# Designing a minibinder against a 3-hydroxyacyl-CoA dehydrogenase family protein

The target is a bacterial 3-hydroxyacyl-CoA dehydrogenase family protein.

Target sequence: IPVRKEKAGYVLDSLLVPLLNAAADLAAGGYAEPEDVDKVWRIATGAPMGPFQIYDIIRLNTPYNILSHGDEHAQSLAAWLKENYIDKGRLGIASGEGFYSYKPSAD

Starting binder sequence: SMYDDMRDFFNDPELVEIMASTMSPKDRKRFELMVRRFNEAKKAAGDPDSEEAQAAGPLTVFHDLYFPPNQ

Backbone model:
Amino acid sequence: IPVRKEKAGYVLDSLLVPLLNAAADLAAGGYAEPEDVDKVWRIATGAPMGPFQIYDIIRLNTPYNILSHGDEHAQSLAAWLKENYIDKGRLGIASGEGFYSYKPSAD
Amino acid sequence: SMYDDMRDFFNDPELVEIMASTMSPKDRKRFELMVRRFNEAKKAAGDPDSEEAQAAGPLTVFHDLYFPPNQ
Repeated sequence: IPVRKEKAGYVLDSLLVPLLNAAADLAAGGYAEPEDVDKVWRIATGAPMGPFQIYDIIRLNTPYNILSHGDEHAQSLAAWLKENYIDKGRLGIASGEGFYSYKPSAD
Repeated sequence: SMYDDMRDFFNDPELVEIMASTMSPKDRKRFELMVRRFNEAKKAAGDPDSEEAQAAGPLTVFHDLYFPPNQ
């Protein structure tokens, strides 16, 4: 049973990270806007969220750290995330802005 | 970790409502159904400190991303 829980976390990382990387490649390469990638995903699958909405639930520092320890391509995506989002304070929904803009709570 | 970040998101009802507020009515209904299933899974786990309760958010996101329910 403990093996099942560890396997679930491993499976989630193994399947989610490649999807997020593929989405980032489309945006970084200029092939599609994040909003359009998410819209296609939601229409095609019926899912409530697409990959960039999921990026915004996850603090962008997390995928950045993962990518920074990867190969040359992963590191280029890490640099893209840092330059275009992280360095600008766009860390996801908790920061009020990520790939999307969120209304700040009353503070 | 991504797991921890997803767990923390679902345990913050203010952030969940902010996410919902950015959605079209159709997408919001799907999102709110996901949140309801998260709450049901967490309640079914019983002990809020259990690994099942802690995993409810990340597993619900994963499930609905790849195996979204019909309605």

All structures and effects on binding described here are computed predictions, not laboratory measurements.

## Binder helix 2 and the loop after it

Binder Ile18, in helix 2, rests against target Ile93 and Tyr102. Is I18A predicted to be a favourable change for binding?

Prediction: Neutral, neither favourable nor harmful. Ala18 still touches target Ile93 but no longer reaches Tyr102, which suggests that this contact of the isoleucine adds little. The starting design remains the best so far.

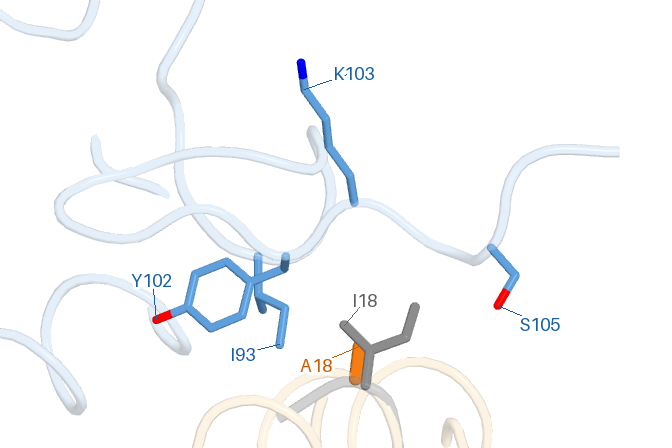
I18A beside target Ile93 and Tyr102, with the old side chain in gray, the new one in orange and target residues in blue. Each close-up shows one of several predicted models, with close polar atoms joined by dashes; the text counts only contacts that most of the models share.

Binder Met23, in the loop after helix 2, only grazes target Pro48, Met49 and Gln53. Does M23Q improve predicted binding?

Prediction: No, it is roughly neutral, and Met23 stays. Gln23 brushes target Pro48 and Gln53. With so little contact, a polar side chain of similar length probably serves equally well.

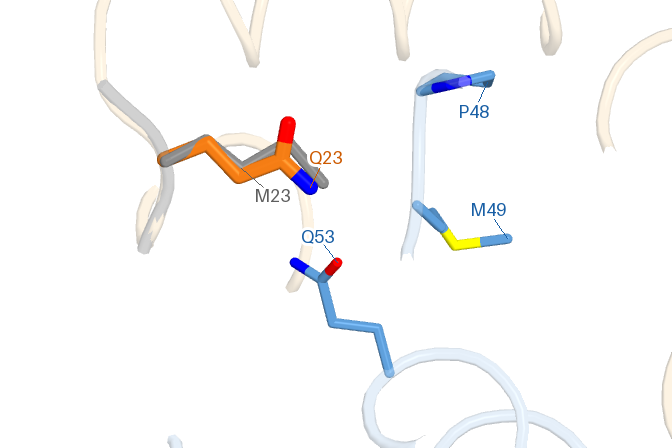
M23Q with target Pro48, Met49 and Gln53.

## Polar side chains on binder helices 1, 3 and 4

Binder Asp5, in helix 1, lies against target Ile58 and Arg59 and hydrogen-bonds to the target's Arg59 backbone and Thr62. Is the D5G variant expected to bind more strongly or more weakly than the best design so far?

Prediction: More strongly, and D5G is carried forward. Gly5 makes only faint contact with target Ile57 and Ile58, while binder Met2 gains target Leu20 and Pro63, and binder Met23 settles against target Met49. A carboxylate beside this hydrophobic surface may cost more in lost hydration than its hydrogen bonds repay.

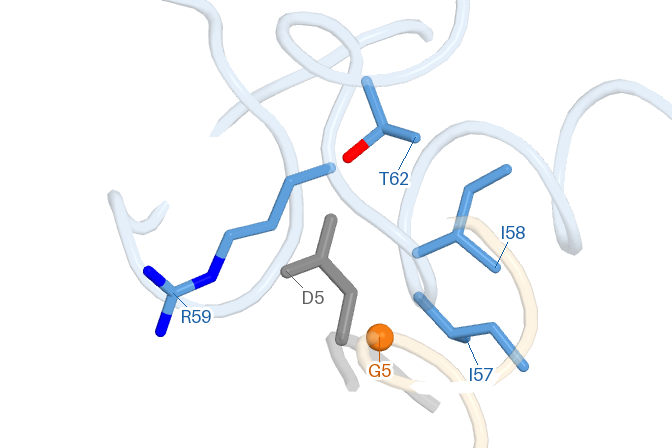
D5G with target Ile57, Ile58, Arg59 and Thr62.

Binder Tyr66, in helix 4, contacts target Leu19 and Trp41. How does Y66F alter modelled recognition of the target?

Prediction: Recognition is essentially unchanged, so this variant is set aside. Phe66 meets the same target residues, suggesting that the ring makes the contact and the hydroxyl is dispensable.

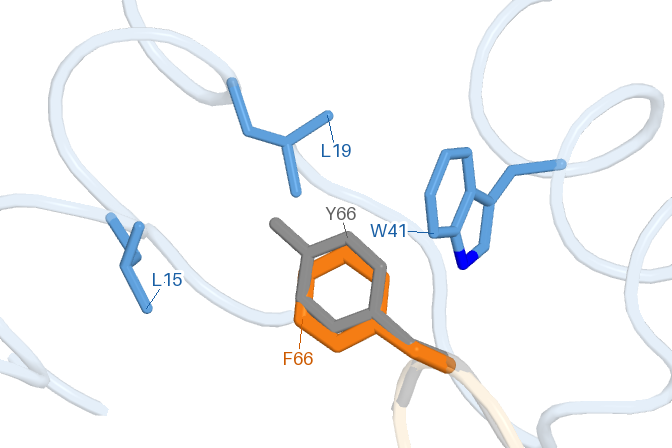
Y66F with target Leu15, Leu19 and Trp41.

Binder Glu51, in helix 4, leans on target Arg4 and Lys5. Would E51G be expected to loosen or tighten this binder's hold on the target?

Prediction: Neither, and Glu51 stays. Gly51 is left with only a trace of contact with target Lys5. The glutamate apparently contributes little despite its basic neighbours, as is common for charges exposed to water.

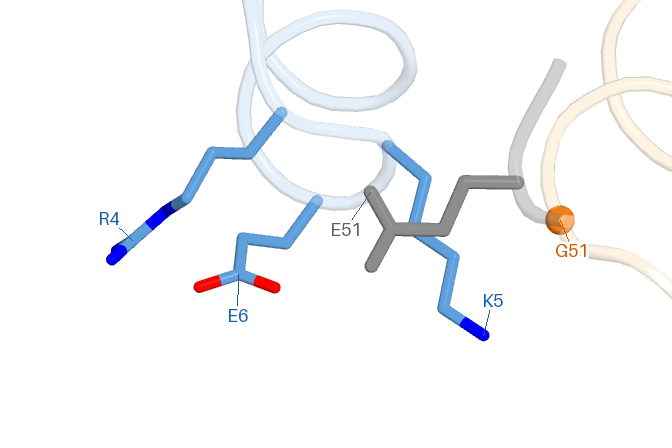
E51G with target Arg4, Lys5 and Glu6.

Binder Asp27, in helix 3, forms a salt bridge with target Arg42. Is D27S predicted to be affinity-enhancing, affinity-reducing or affinity-neutral?

Prediction: Affinity-neutral, and Asp27 stays. Ser27 loses the bridge and only skims target Arg42 and Pro48. Water probably satisfies these charges nearly as well as they satisfy each other.

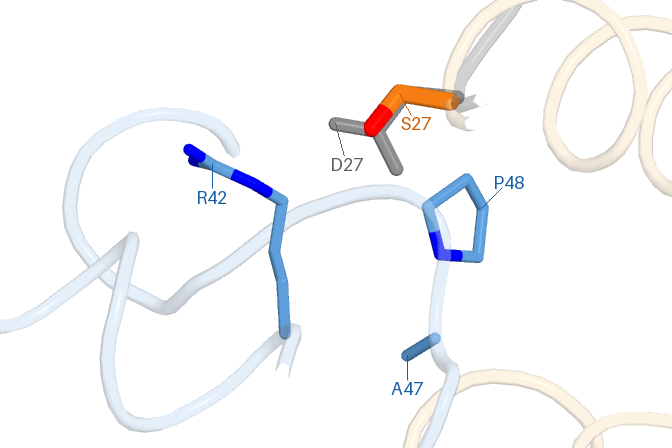
D27S with target Arg42, Ala47 and Pro48.

## Around target Met49, Ile93 and Tyr102

Binder Phe10, in helix 1, just reaches target Met49, while binder Met23 sits against it. Is F10Y/M23R predicted to be favourable for binding?

Prediction: No, it is strongly unfavourable and is dropped. Tyr10 remains marginal, and Arg23 trades the Met49 contact for a hydrogen bond to the backbone of target Pro48. Binder Thr22 loses target Tyr102, and binder Phe31 loses target Pro48. Since glutamine is tolerated at position 23, arginine's charge or size may be the problem, but the added hydroxyl at position 10 could also be responsible.

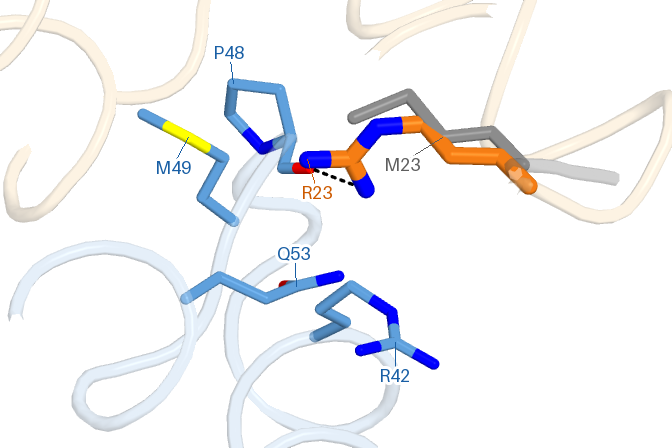
M23R with target Arg42, Pro48, Met49 and Gln53.

In binder helix 2, Leu15 touches target Ile93 and Ala94, and Met19 touches target Ile57, Ile93 and Tyr102. Binder Met34, in helix 3, covers target Pro48 and Met49. Does L15I/M19V/M34Y improve predicted binding?

Prediction: No, it makes binding far worse and is discarded. The binder can no longer be placed reliably on the target, so the new contacts are unknown. Beta-branched isoleucine and valine may fit helix 2 poorly, and tyrosine may crowd the space of a flexible methionine, but these effects cannot be separated.

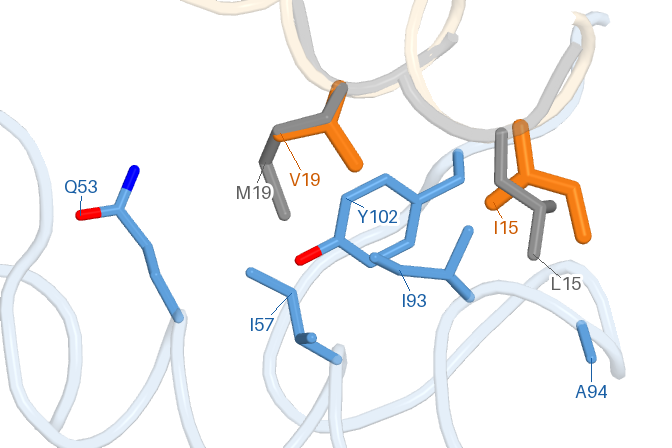
L15I and M19V with target Ile57, Ile93, Ala94 and Tyr102.

Binder Ile18 lies on target Ile93 and Tyr102, while binder Glu52, in helix 4, hardly reaches target Pro2 and Val3. Is I18K/E52Y modelled as a stronger or weaker binder than the best design so far?

Prediction: Neither, it is about on par and is not kept. Lys18 preserves the isoleucine's contacts, probably through the hydrocarbon part of its side chain. Tyr52 finds no consistent partner on the target.

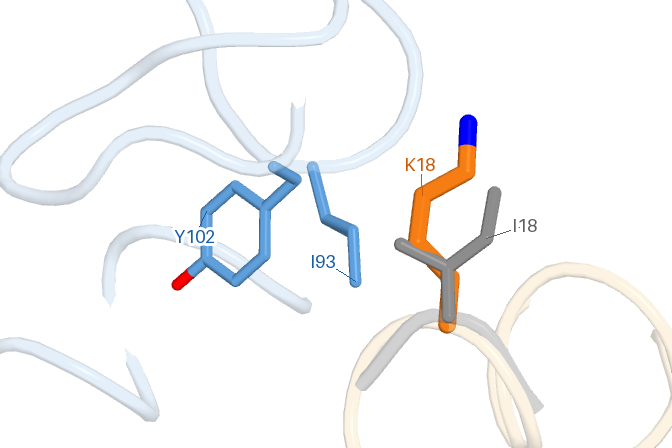
I18K with target Ile93 and Tyr102.

Binder Ile18 still meets target Ile93 and Tyr102, and binder Phe62, in helix 4, nestles among target Leu12, Leu15 and Leu16. How does I18R/F62L alter predicted recognition?

Prediction: Recognition improves, and both mutations join D5G. Arg18 keeps the old contacts and adds a hydrogen bond to the backbone of target Ile93, while Leu62 touches the same target leucines as phenylalanine. The new bond is a plausible cause, although leucine may also fit its site better.

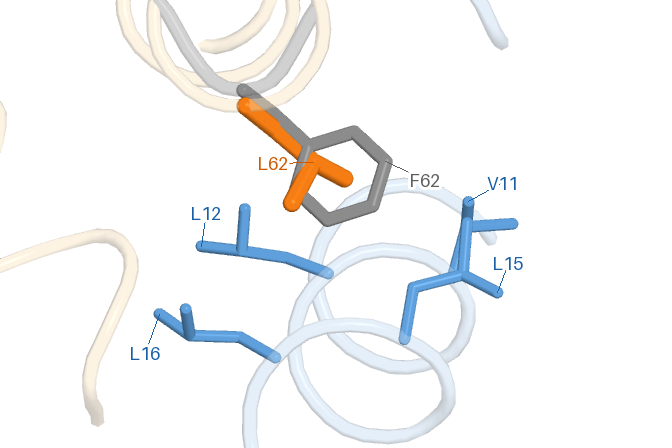
F62L with target Val11, Leu12, Leu15 and Leu16.

Binder Phe9, in helix 1, spans target Ile57 and Ile93. Binder Arg18 hydrogen-bonds to target Ile93 and touches Tyr102, and binder Glu51 now forms a salt bridge with target Lys5. Would the F9S/R18H/E51Y variant be modelled as worse at binding the target, or better?

Prediction: Far worse, and none of its mutations is kept. Ser9 hydrogen-bonds to target Arg59 and the Ile57 backbone but loses Ile93. His18 touches only target Ile93, without the hydrogen bond, and Tyr51 moves onto target Arg4 and Ala8. Because positions 18 and 51 tolerate other substitutions, losing the Phe9 ring is a likely, though unproven, main cost.

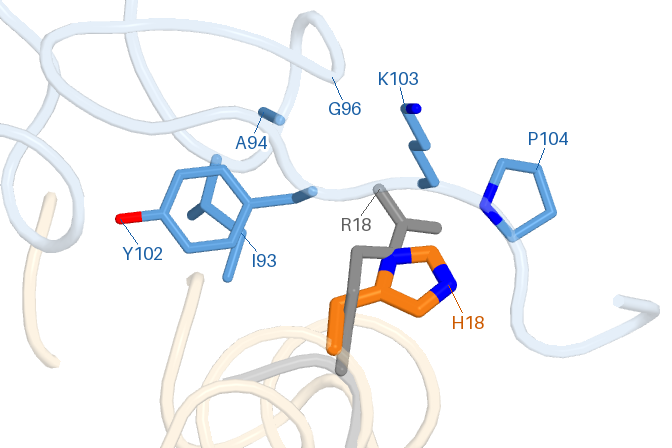
R18H with target Ile93, Ala94 and Tyr102.

## Around target Leu12 and the Gly46 loop

Binder Met6, in helix 1, contacts target Leu12. Binder Tyr66 rests on target Leu19 and Trp41 and now hydrogen-bonds to the backbone of target Leu15. Is M6R/Y66F computed to enhance affinity, reduce it or leave it alone?

Prediction: It greatly reduces affinity and is dropped. Arg6 only brushes target Leu12, Leu16, Ile54, Ile57 and Ile58, and Phe66 has no lasting hold on the target. Y66F alone is neutral in an earlier design, so the likelier cause is a charge placed in this hydrophobic patch.

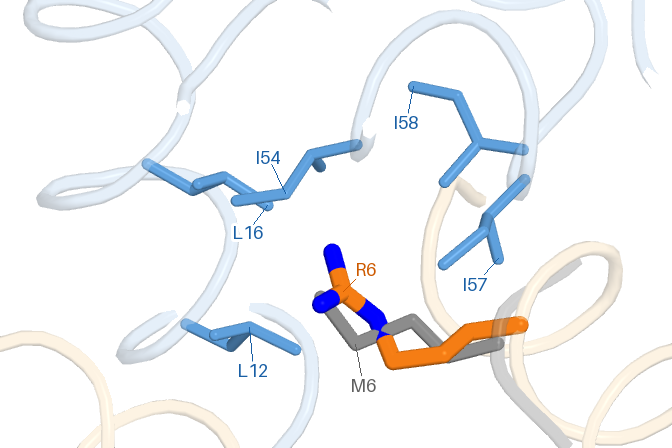
M6R with target Leu12, Leu16, Ile54, Ile57 and Ile58.

Binder Asp8, in helix 1, forms a salt bridge with target Arg59, and binder Ala55, in helix 4, grazes target Ala8. Pro68, in the binder's tail, lies along target Thr45, Gly46 and Ala47. Is D8Q/A55Y/P68T expected to be favourable for binding?

Prediction: No, it is unfavourable and is left behind. Gln8 replaces the bridge with a hydrogen bond, and Thr68 scarcely meets target Thr45 and Gly46. Tyr55 gains target Ala8, Gly9 and Leu12, but binder Met2 loses target Leu16, Leu20 and Pro63. The losses seem to outweigh the gains, though no single mutation can be blamed.

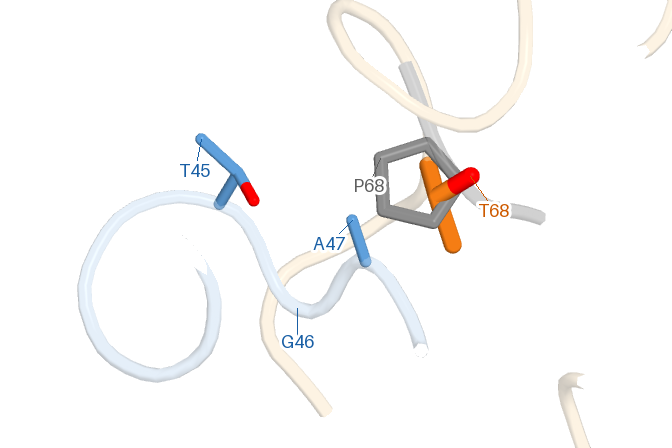
P68T with target Thr45, Gly46 and Ala47.

Binder Tyr3, in helix 1, lightly touches target Leu12. Binder Arg30, in helix 3, lies on target Gly46 and Pro48 and hydrogen-bonds to the Gly46 backbone, while binder Glu51 pairs with target Lys5. Does Y3A/R30K/E51D improve modelled binding?

Prediction: No, it is roughly neutral and is not adopted. Ala3 stays peripheral, Lys30 retains the hydrogen bond and the Pro48 contact, and Asp51 touches target Lys5 without a salt bridge. These mutations probably either preserve what matters or remove little of value.

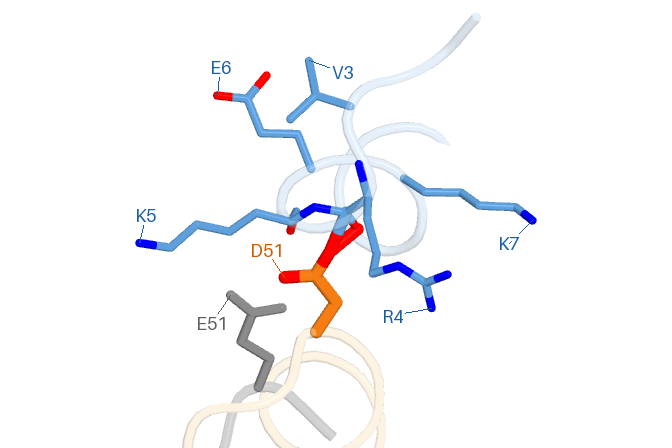
E51D with target Arg4, Lys5 and Lys7.

Binder Met6 sits against target Leu12, which binder Pro58, in helix 4, only skims. Binder Tyr66 still engages target Leu19, Trp41 and the Leu15 backbone. Is M6F/P58I/Y66F predicted to be a stronger or weaker binder than the best design so far?

Prediction: Stronger, and all three mutations are carried forward. Phe6 reaches target Leu12, Leu16, Ile57 and Ile58. Phe66 gives up the hydrogen bond but lies against target Leu15, Leu16, Leu19 and Trp41, while binder Ile58 merely grazes target Ala8. Fuller hydrophobic contact at position 6 is a plausible reason, and removing a proline may steady helix 4, but neither effect is isolated.

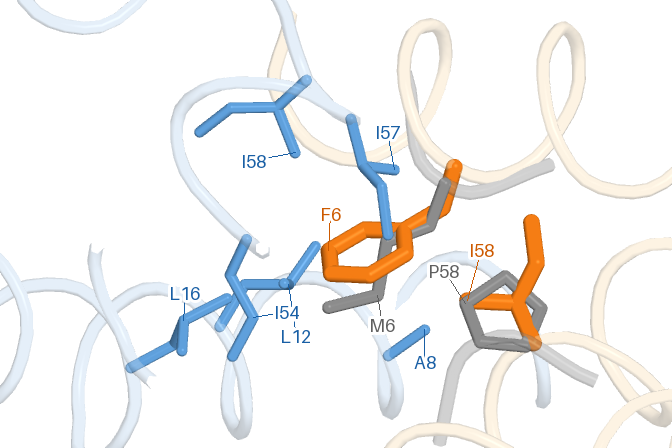
M6F and P58I with target Ala8, Leu12, Leu16, Ile57 and Ile58.

## Along binder helices 2 to 4

Binder Leu33, in helix 3, makes no consistent contact with the target. How does L33R alter predicted recognition?

Prediction: Recognition is about the same, and Leu33 stays. Arg33 does not engage the target either, which probably explains why the charge is tolerated despite some shifted contacts elsewhere.

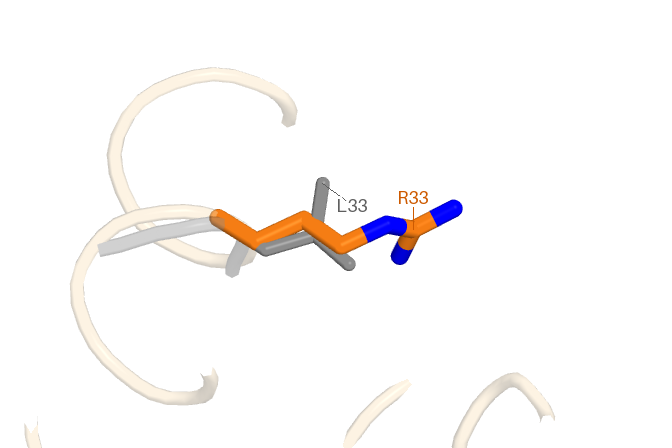
L33R, with no target residue near enough to be drawn.

Binder Met19 reaches target Ile57, Ile93 and Tyr102, while binder Glu52 brushes target Val3 and Arg4. With M19V/E52D, would this design be expected to become a worse binder or a better one?

Prediction: Worse, so neither mutation is kept. Asp52 gains a salt bridge with target Arg4, but Val19 falls short of target Ile57, and binder Leu15 loses target Ile93. Both variants containing M19V fare worse, which suggests that methionine's reach matters, although the mutation is never tested alone.

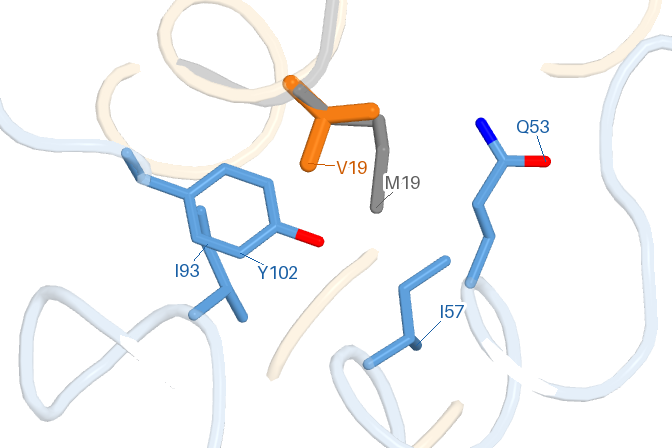
M19V with target Gln53, Ile57, Ile93 and Tyr102.

## The whole interface

The best design overall carries D5G/M6F/I18R/P58I/F62L/Y66F. It is predicted to bind far better than the starting design, and its interface is modelled with confidence.

Final binder sequence: SMYDGFRDFFNDPELVERMASTMSPKDRKRFELMVRRFNEAKKAAGDPDSEEAQAAGILTVLHDLFFPPNQ

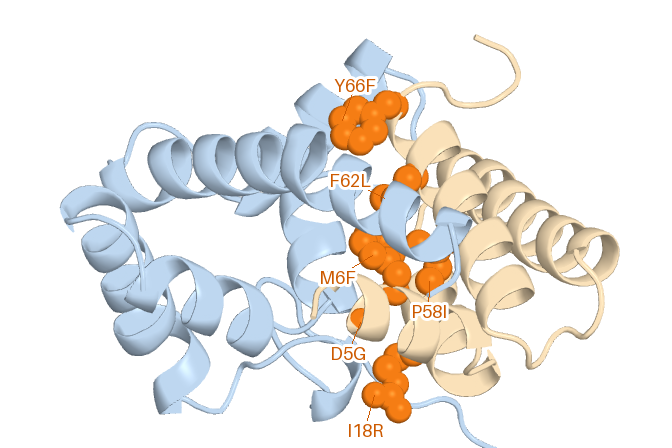
The final complex, with the target in pale blue, the binder in pale orange and side chains that differ from the start as orange spheres.

The predictions favour a broad hydrophobic face on the binder. Its Phe6, Leu62 and Phe66 cover the leucine-rich target helix running through Leu12, Leu15, Leu16 and Leu19. Binder Phe9, Leu15 and Met19 gather around target Ile93, and binder Phe31 and Met34 cover target Pro48 and Met49. Glycine is preferred to aspartate at binder position 5, the only gain traced to a single mutation.

Among polar contacts, the favoured design uses long basic side chains at binder positions 18 and 30 to reach the backbone of target Ile93 and Gly46, with lysine appearing adequate at 30. The salt bridges from binder positions 27 and 51 seem optional.

The evidence on what to avoid comes from combined mutations. With that caution, the predictions disfavour a charge at binder position 6, a small polar residue at 9 and a short, branched one at 19. They also argue against giving up central hydrophobic contact for a new hydrogen bond or salt bridge.